# Fitting a minibinder to Rnf electron transport complex subunit B

This site on Rnf electron transport complex subunit B mixes exposed hydrophobic side chains with acidic groups and a glycine-containing stretch of accessible backbone. A binder has to cover the greasy parts without burying polar groups that have no partner.

Target sequence: MAGNGMATAADGPLDLADRLDRILPQTQCRQCGFDGCRPYAEAMARGEAGIDHCPPGGDEGARALARLLGVPAKPYDRTRGLHKPPQVALVVEADCIGCTKCIVACPVDAIAGGSKLMHAVIEPLCTGCELCVPACPVDCIVMVAPGR

Starting minibinder, 93 residues: QRYKTKPTYEESLKMLENADEIAEEVEIEDMDKIIEAAAKKMGVSKEEAKEVVKEAEENMPPEYEKKPGRSPKQRLRLFILFVLMIIFQRRNQ

Predicted complex (target, then binder):
């Protein structure tokens, strides 16, 4: 079958999308324009997206993606966002109104809480994606350095 | 005072381990077993654990059940994590 790039082998190399996904930082921030890191990796494997869509991966990530795909490297697309040092979300409890929008927004379920409950970020789960920040109607979520 | 109930990184790791272990032991929707396991893991009475499970059920956002890409086991782990966080908060008030 000509043009089938989706062949599966029982003992062959990993699927190309799997290999691309392993390079991605798993931030799940959707800055690439896809609904997560895996969909972006799949699009790259199909030739439908370039290697420069992931700000959290930085220029080093873009180079690694380019090497795997055998294409020329180029800097990540800074119009999508900026590469940042490691960070985690922090909910300022005194300002929180308990609306739970941040819990819904978190792609990795790192925020625990609810009505009348402490809203807390479970730091080991947080990727620093910032999706919870705009979800908060009272702006009570800030990004801080890890280990605080 | 705002951060006195925030778990440390190490406390968060232990809480995650406990949630995973409980989720492996119990069936989905078996609240009695969740109550018993949470009480054992957190060192609180079954009475307190029962109150916390009820509070978690009442205060968990309904949108939580609608998040895509979660298996029933993942949802159970998240519910248990909510329970453990409430217990943690009560102990550190």
């Amino acid at each position: 079958m000509a043009g089938n790039g989706m062949a599966t082998a029982a003992d062959g190399p990993l699927d190309l999308a799997d290999r691309l996904d392993r390079i991605l930082p798993q931030t799940q921030c959707r800055q690439c324009g896809f609904d997560g890191c895996r969909p972006y990796a799949e699009a790259m494997a199909r030739g439908e997206a370039g290697i420069d869509h992931c700000p959290p991966g930085g220029d080093e990530g873009a180079r690694a993606l380019a090497r795997l795909l055998g294409v020329p490297a180029k800097p990540y697309d800074r119009t999508r966002g900026l590469h940042k040092p490691p960070q985690v979300a922090l909910v300022v409890e005194a300002d929180c109104i308990g609306c739970t929008k941040c819990i819904v927004a978190c792609p990795v379920d790192a925020i625990a809480g609810g009505s009348k409950l402490m809203h807390a970020v479970i730091e080991p789960l947080c990727t620093g994606c910032e999706l919870c920040v705009p979800a908060c109607p009272v702006d009570c979520i800030v990004m801080v350095a890890p280990g605080r | 005072q705002r951060y006195k109930t925030k778990p440390t990184y190490e406390e968060s790791l232990k809480m995650l381990e406990n949630a995973d272990e409980i989720a492996e032991e119990v069936e989905i929707e078996d609240m009695d077993k969740i109550i018993e396991a949470a009480a054992k893991k957190m060192g609180v009475s079954k009475e307190e654990a029962k109150e916390v499970v009820k509070e978690a059920e009442e205060n968990m956002p309904p949108e939580y059940e609608k998040k895509p890409g979660r298996s029933p086991k993942q949802r159970l782990r998240l519910f248990i994590l909510f329970v453990l966080m409430i217990i943690f908060q009560r102990r550190n008030q």

All structures and binding outcomes here are computed, and none comes from an assay. Each step modifies the best design so far, called the baseline. Replacements are always in the binder, and those made together share one outcome.

## Step 1: N59->Y, L81->G, F82->M

Together, N59->Y, L81->G and F82->M are predicted to be severely damaging. In the baseline, binder N59 meets target L117 and binder F82 covers target G113. The variant cannot be placed reliably, so contacts offer no explanation, though glycine may destabilize binder helix 4.

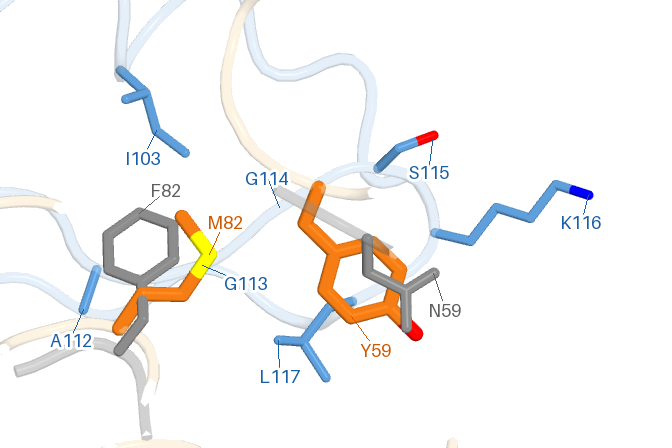
N59->Y and F82->M near target G113 and L117, with old side chains gray, new ones orange and target residues blue. Throughout, dashed lines are the polar contacts of just the one model drawn; the text goes by what most predictions agree on, which may be fewer bonds.

## Step 2: K6->F, E63->H

With K6->F and E63->H, predicted affinity decreases. Binder position 6 trades its salt bridge with target E123 for contact with target M118 through A120. Binder H63 adds contact with target I103, but nearby binder K67 and R70 each lose a hydrogen bond. The polar losses may outweigh the added packing.

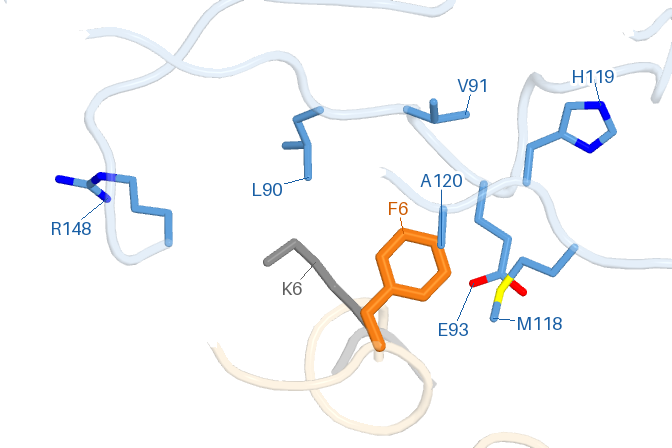
K6->F beside target L90, M118, H119 and A120.

## Step 3: K67->D, L78->V, M85->I

The combination of K67->D, L78->V and M85->I underperforms in silico. Binder K67 hydrogen-bonds to target backbone and pairs with target D109, whereas aspartate finds no lasting partner. That loss plausibly outweighs binder I85 reaching target I122.

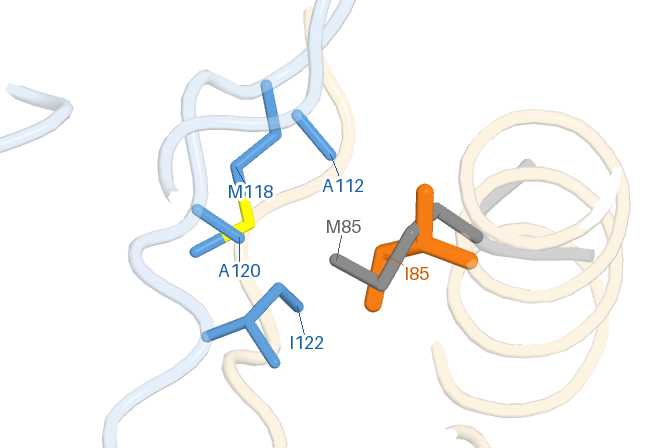
M85->I near target A112, A120 and I122.

## Step 4: L16->R, E63->T, F88->I

Predicted affinity decreases with L16->R, E63->T and F88->I. Binder L16 lies against target I122, P124 and L125, while arginine keeps only L125, perhaps because its charge suits this nonpolar patch poorly. Binder T63 still meets target V104, and binder position 88 stays off the interface.

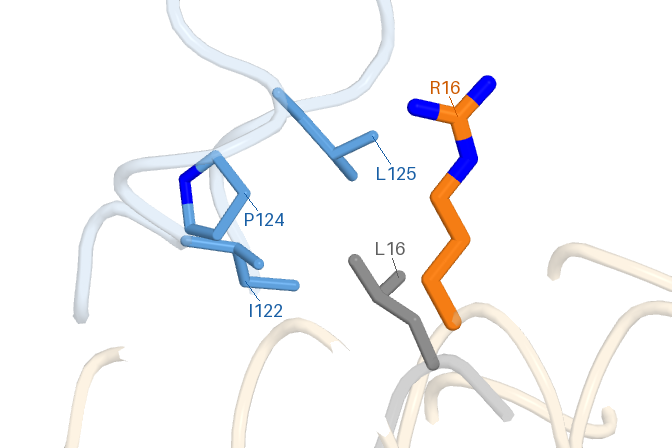
L16->R beside target I122, P124 and L125.

## Step 5: L16->F, K67->W, L81->I

The variant carrying L16->F, K67->W and L81->I underperforms badly in silico. No dependable bound arrangement emerges, so any cause is a guess. Tryptophan cannot reproduce the salt bridge to target D109, and the new rings may be hard to accommodate.

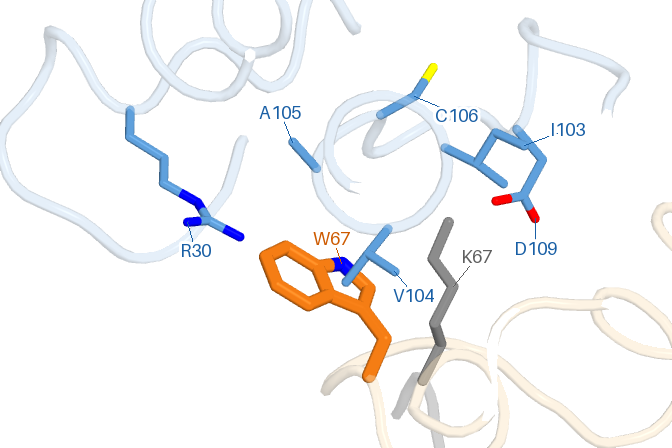
K67->W near target I103, C106 and D109.

## Step 6: P7->R, L13->Y

P7->R with L13->Y sharply decreases predicted affinity. In the baseline, binder L13 rests on target P124 and binder P7 has no persistent partner. The variant's placement is too uncertain to interpret, although lost loop rigidity or extra bulk could contribute.

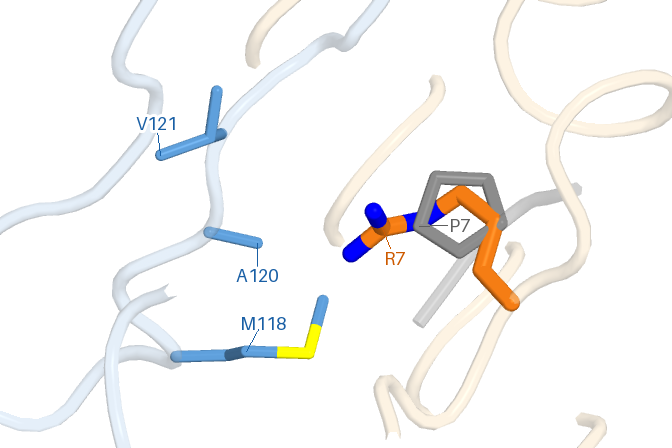
P7->R near target M118, A120 and V121.

## Step 7: L13->A, N59->S

The pair L13->A and N59->S outperforms the baseline in silico and is carried forward. Binder A13 only grazes target P124, while binder S59 keeps target L117, adds G114 and forms a backbone-to-backbone hydrogen bond with S115. Binder Y64 also gains a hydrogen bond to target D109. Smaller side chains may let the binder settle differently.

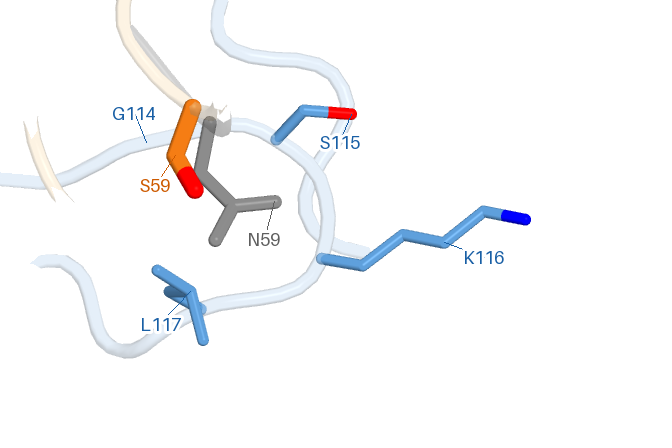
N59->S beside target G114, S115 and L117.

## Step 8: E63->F, Y64->W

E63->F plus Y64->W is predicted to be highly damaging. Binder F63 reaches target V104, but binder W64 loses tyrosine's hold on target D109, and binder R70 loses hydrogen bonds to the backbone of target C106 and P107. Adjacent bulky rings may distort this binder loop.

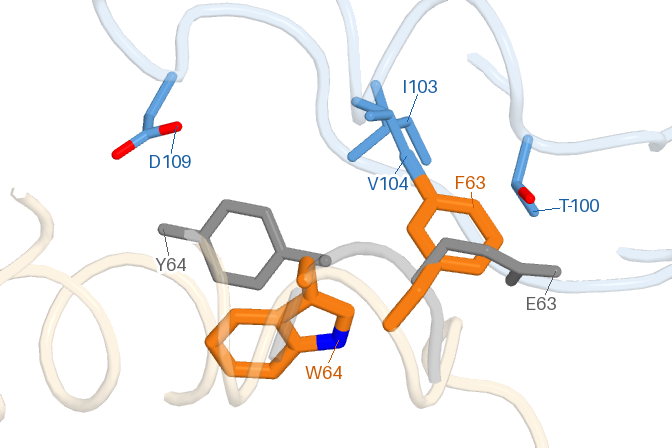
Y64->W and E63->F near target I103, V104 and D109.

## Step 9: S59->N, F82->L

Predicted affinity increases with S59->N and F82->L, so the baseline now differs from the start by L13->A and F82->L. Restored binder N59 hydrogen-bonds to target S115, and binder L82 still covers target G113 and L117. Elsewhere, binder E10 gains a salt bridge with target R148. Leucine may fit this shallow surface more easily, but its contribution is not isolated.

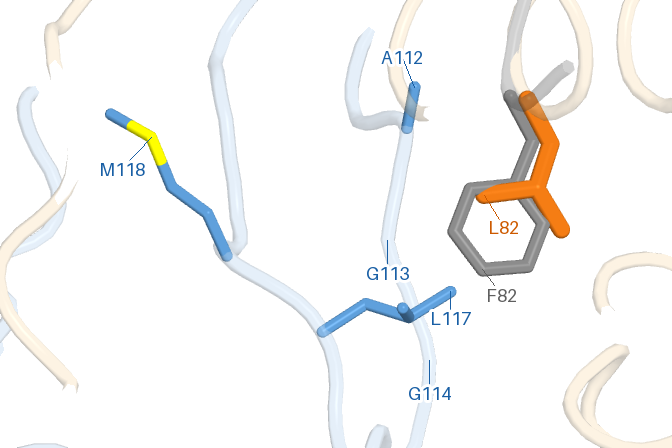
F82->L beside target G113, G114 and L117.

## Step 10: Y3->R, E10->G

Combining Y3->R and E10->G is predicted to be damaging. Binder Y3 only brushes target E93, and arginine finds no stable contact. Glycine removes the salt bridge to target R148 and may also loosen binder helix 1.

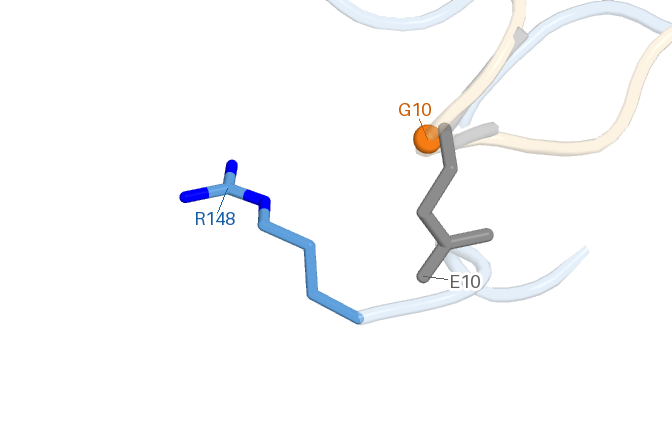
E10->G near target R148.

## Step 11: Y9->N, N59->T

Y9->N and N59->T bring a large decrease in predicted affinity. Binder Y9 spans target E123, P124 and R148; asparagine hydrogen-bonds to E123 but loses the others, and binder E10 loses its salt bridge. Binder T59 makes much the same contacts as serine in step 7, which points tentatively to the missing ring.

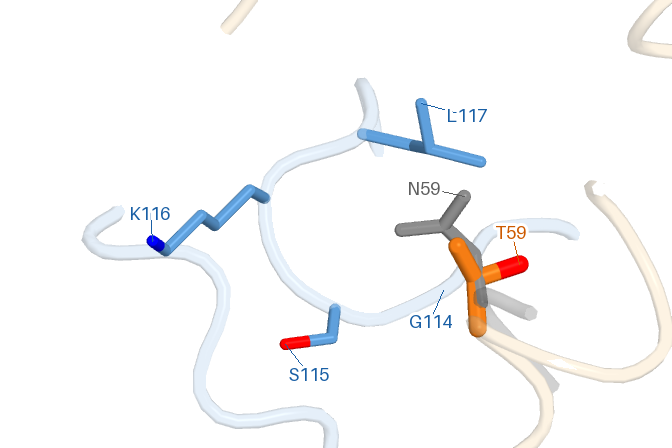
N59->T beside target G114, S115 and L117.

## Step 12: N59->L, L82->N, Q89->F

A design with N59->L, L82->N and Q89->F underperforms in silico. Binder L59 loses the hydrogen bond to target S115, while binder N82 gives up nonpolar packing for a hydrogen bond to the backbone of target G113. Binder F89 adds contact with target L117, apparently too little to compensate.

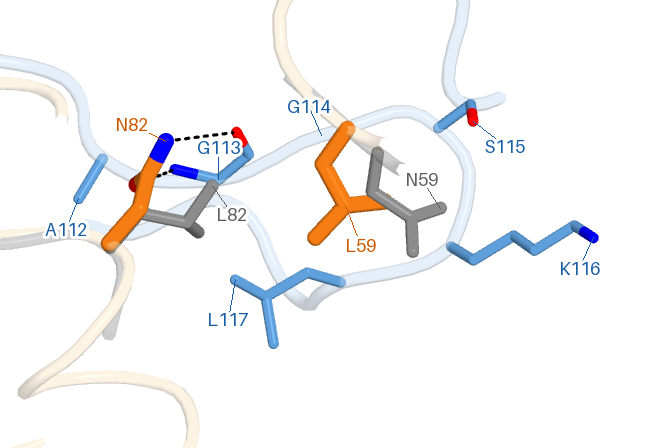
N59->L and L82->N near target G113, S115 and L117.

## Step 13: N59->L, M85->I

Pairing N59->L with M85->I decreases predicted affinity. Binder L59 retains only target L117, again losing the S115 hydrogen bond, while binder I85 adds target A112. The lost bond is a plausible cause, but both replacements also appear in earlier unfavorable combinations.

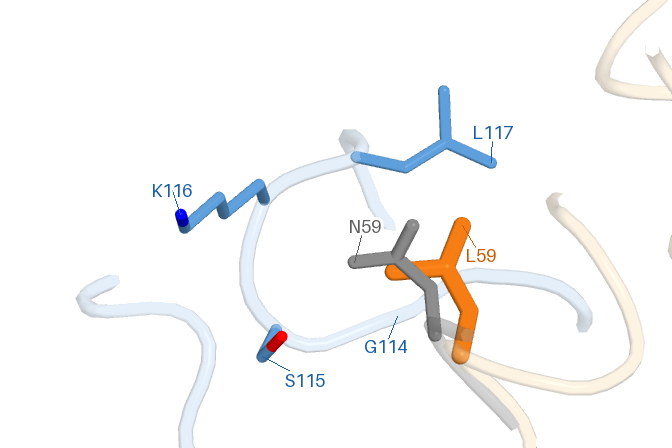
N59->L beside target G114, S115 and L117.

## Step 14: E63->I, Y64->A

E63->I with Y64->A is predicted to be tolerated, performing about the same, and the baseline stays. Binder A64 lets go of target D109, but binder Q74 takes up hydrogen bonding to it, and binder I63 leans on target V104. This suggests that losing tyrosine does not by itself explain step 8.

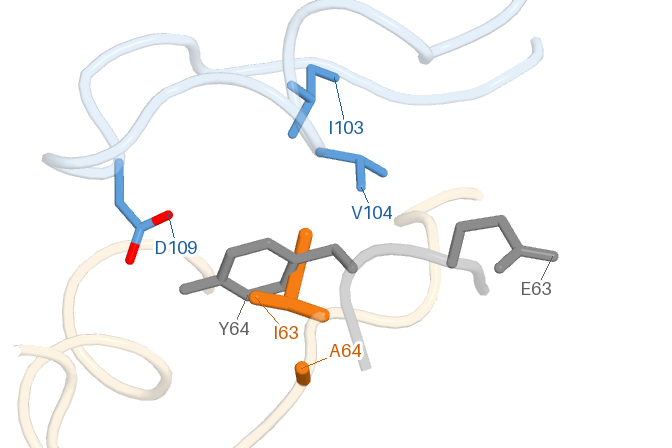
E63->I and Y64->A near target V104 and D109, with the old binder overlaid on the new pose.

## Step 15: Y3->F, P61->L

With Y3->F and P61->L, the design underperforms by a wide margin in silico. Binder F3 finds target M118, but binder L61 abandons proline's contacts with target T100 and I103, and binder N59 loses its hydrogen bond. Proline may hold this loop in a useful shape.

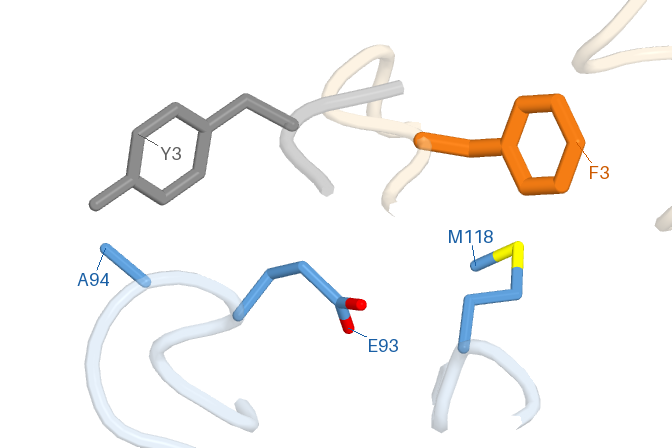
Y3->F near target E93, A94 and M118.

## Step 16: Q1->I, A23->V, E63->D

The set Q1->I, A23->V and E63->D is predicted to be advantageous and becomes the baseline. Binder Q1 has no steady partner, whereas isoleucine nestles among target C96, I97, K116, L117 and M118. Binder R2 now pairs its backbone with target K116 and M118, although binder N59 and K67 each lose a hydrogen bond. Binder V23 stays off the interface and binder D63 only skims target V104, so the newly engaged N-terminus is the likeliest explanation, though it is not tested alone.

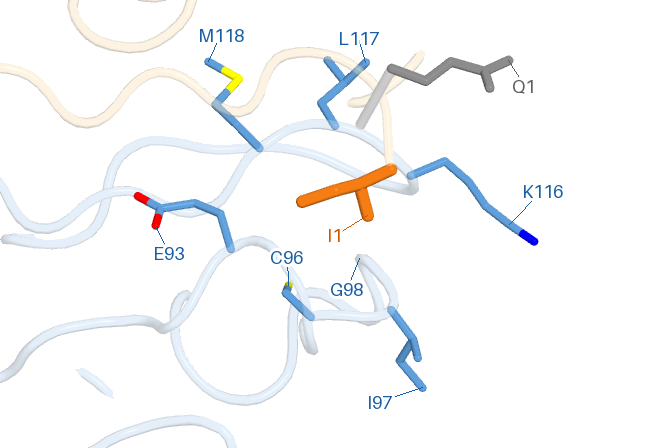
Q1->I among target C96, I97, K116, L117 and M118, with the old binder overlaid on the new pose.

## What this target wants from a binder

The best design comes from step 16 and far outperforms the start in silico, with a confidently modelled interface. It carries Q1->I, L13->A, A23->V, E63->D and F82->L.

Final sequence: IRYKTKPTYEESAKMLENADEIVEEVEIEDMDKIIEAAAKKMGVSKEEAKEVVKEAEENMPPDYEKKPGRSPKQRLRLFILLVLMIIFQRRNQ

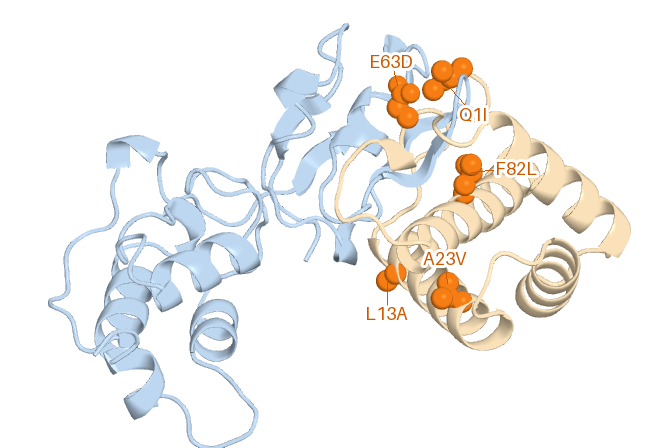
The whole final complex, with the target pale blue, the binder pale orange and side chains that differ from the start as orange spheres.

The predictions favor a binder that covers target G113 through M118 with both hydrophobic packing and backbone hydrogen bonds. On the binder, that means an aliphatic residue at 1, backbone pairing at 2, a compact polar residue such as asparagine or serine at 59, and leucine at 82.

Around that center, they favor keeping binder Y9 against target P124, acidic binder E10 near target R148, nonpolar binder L16 on target I122 and L125, and binder P61 against target T100 and I103. Target D109 appears to want a polar partner, supplied here by binder Y64 and R70.

The predictions disfavor combinations that put glycine in the binder's helices, leucine at 59 or 61, arginine at 16, or phenylalanine and tryptophan together at 63 and 64. Because every step changes several residues, each single-position preference remains an inference.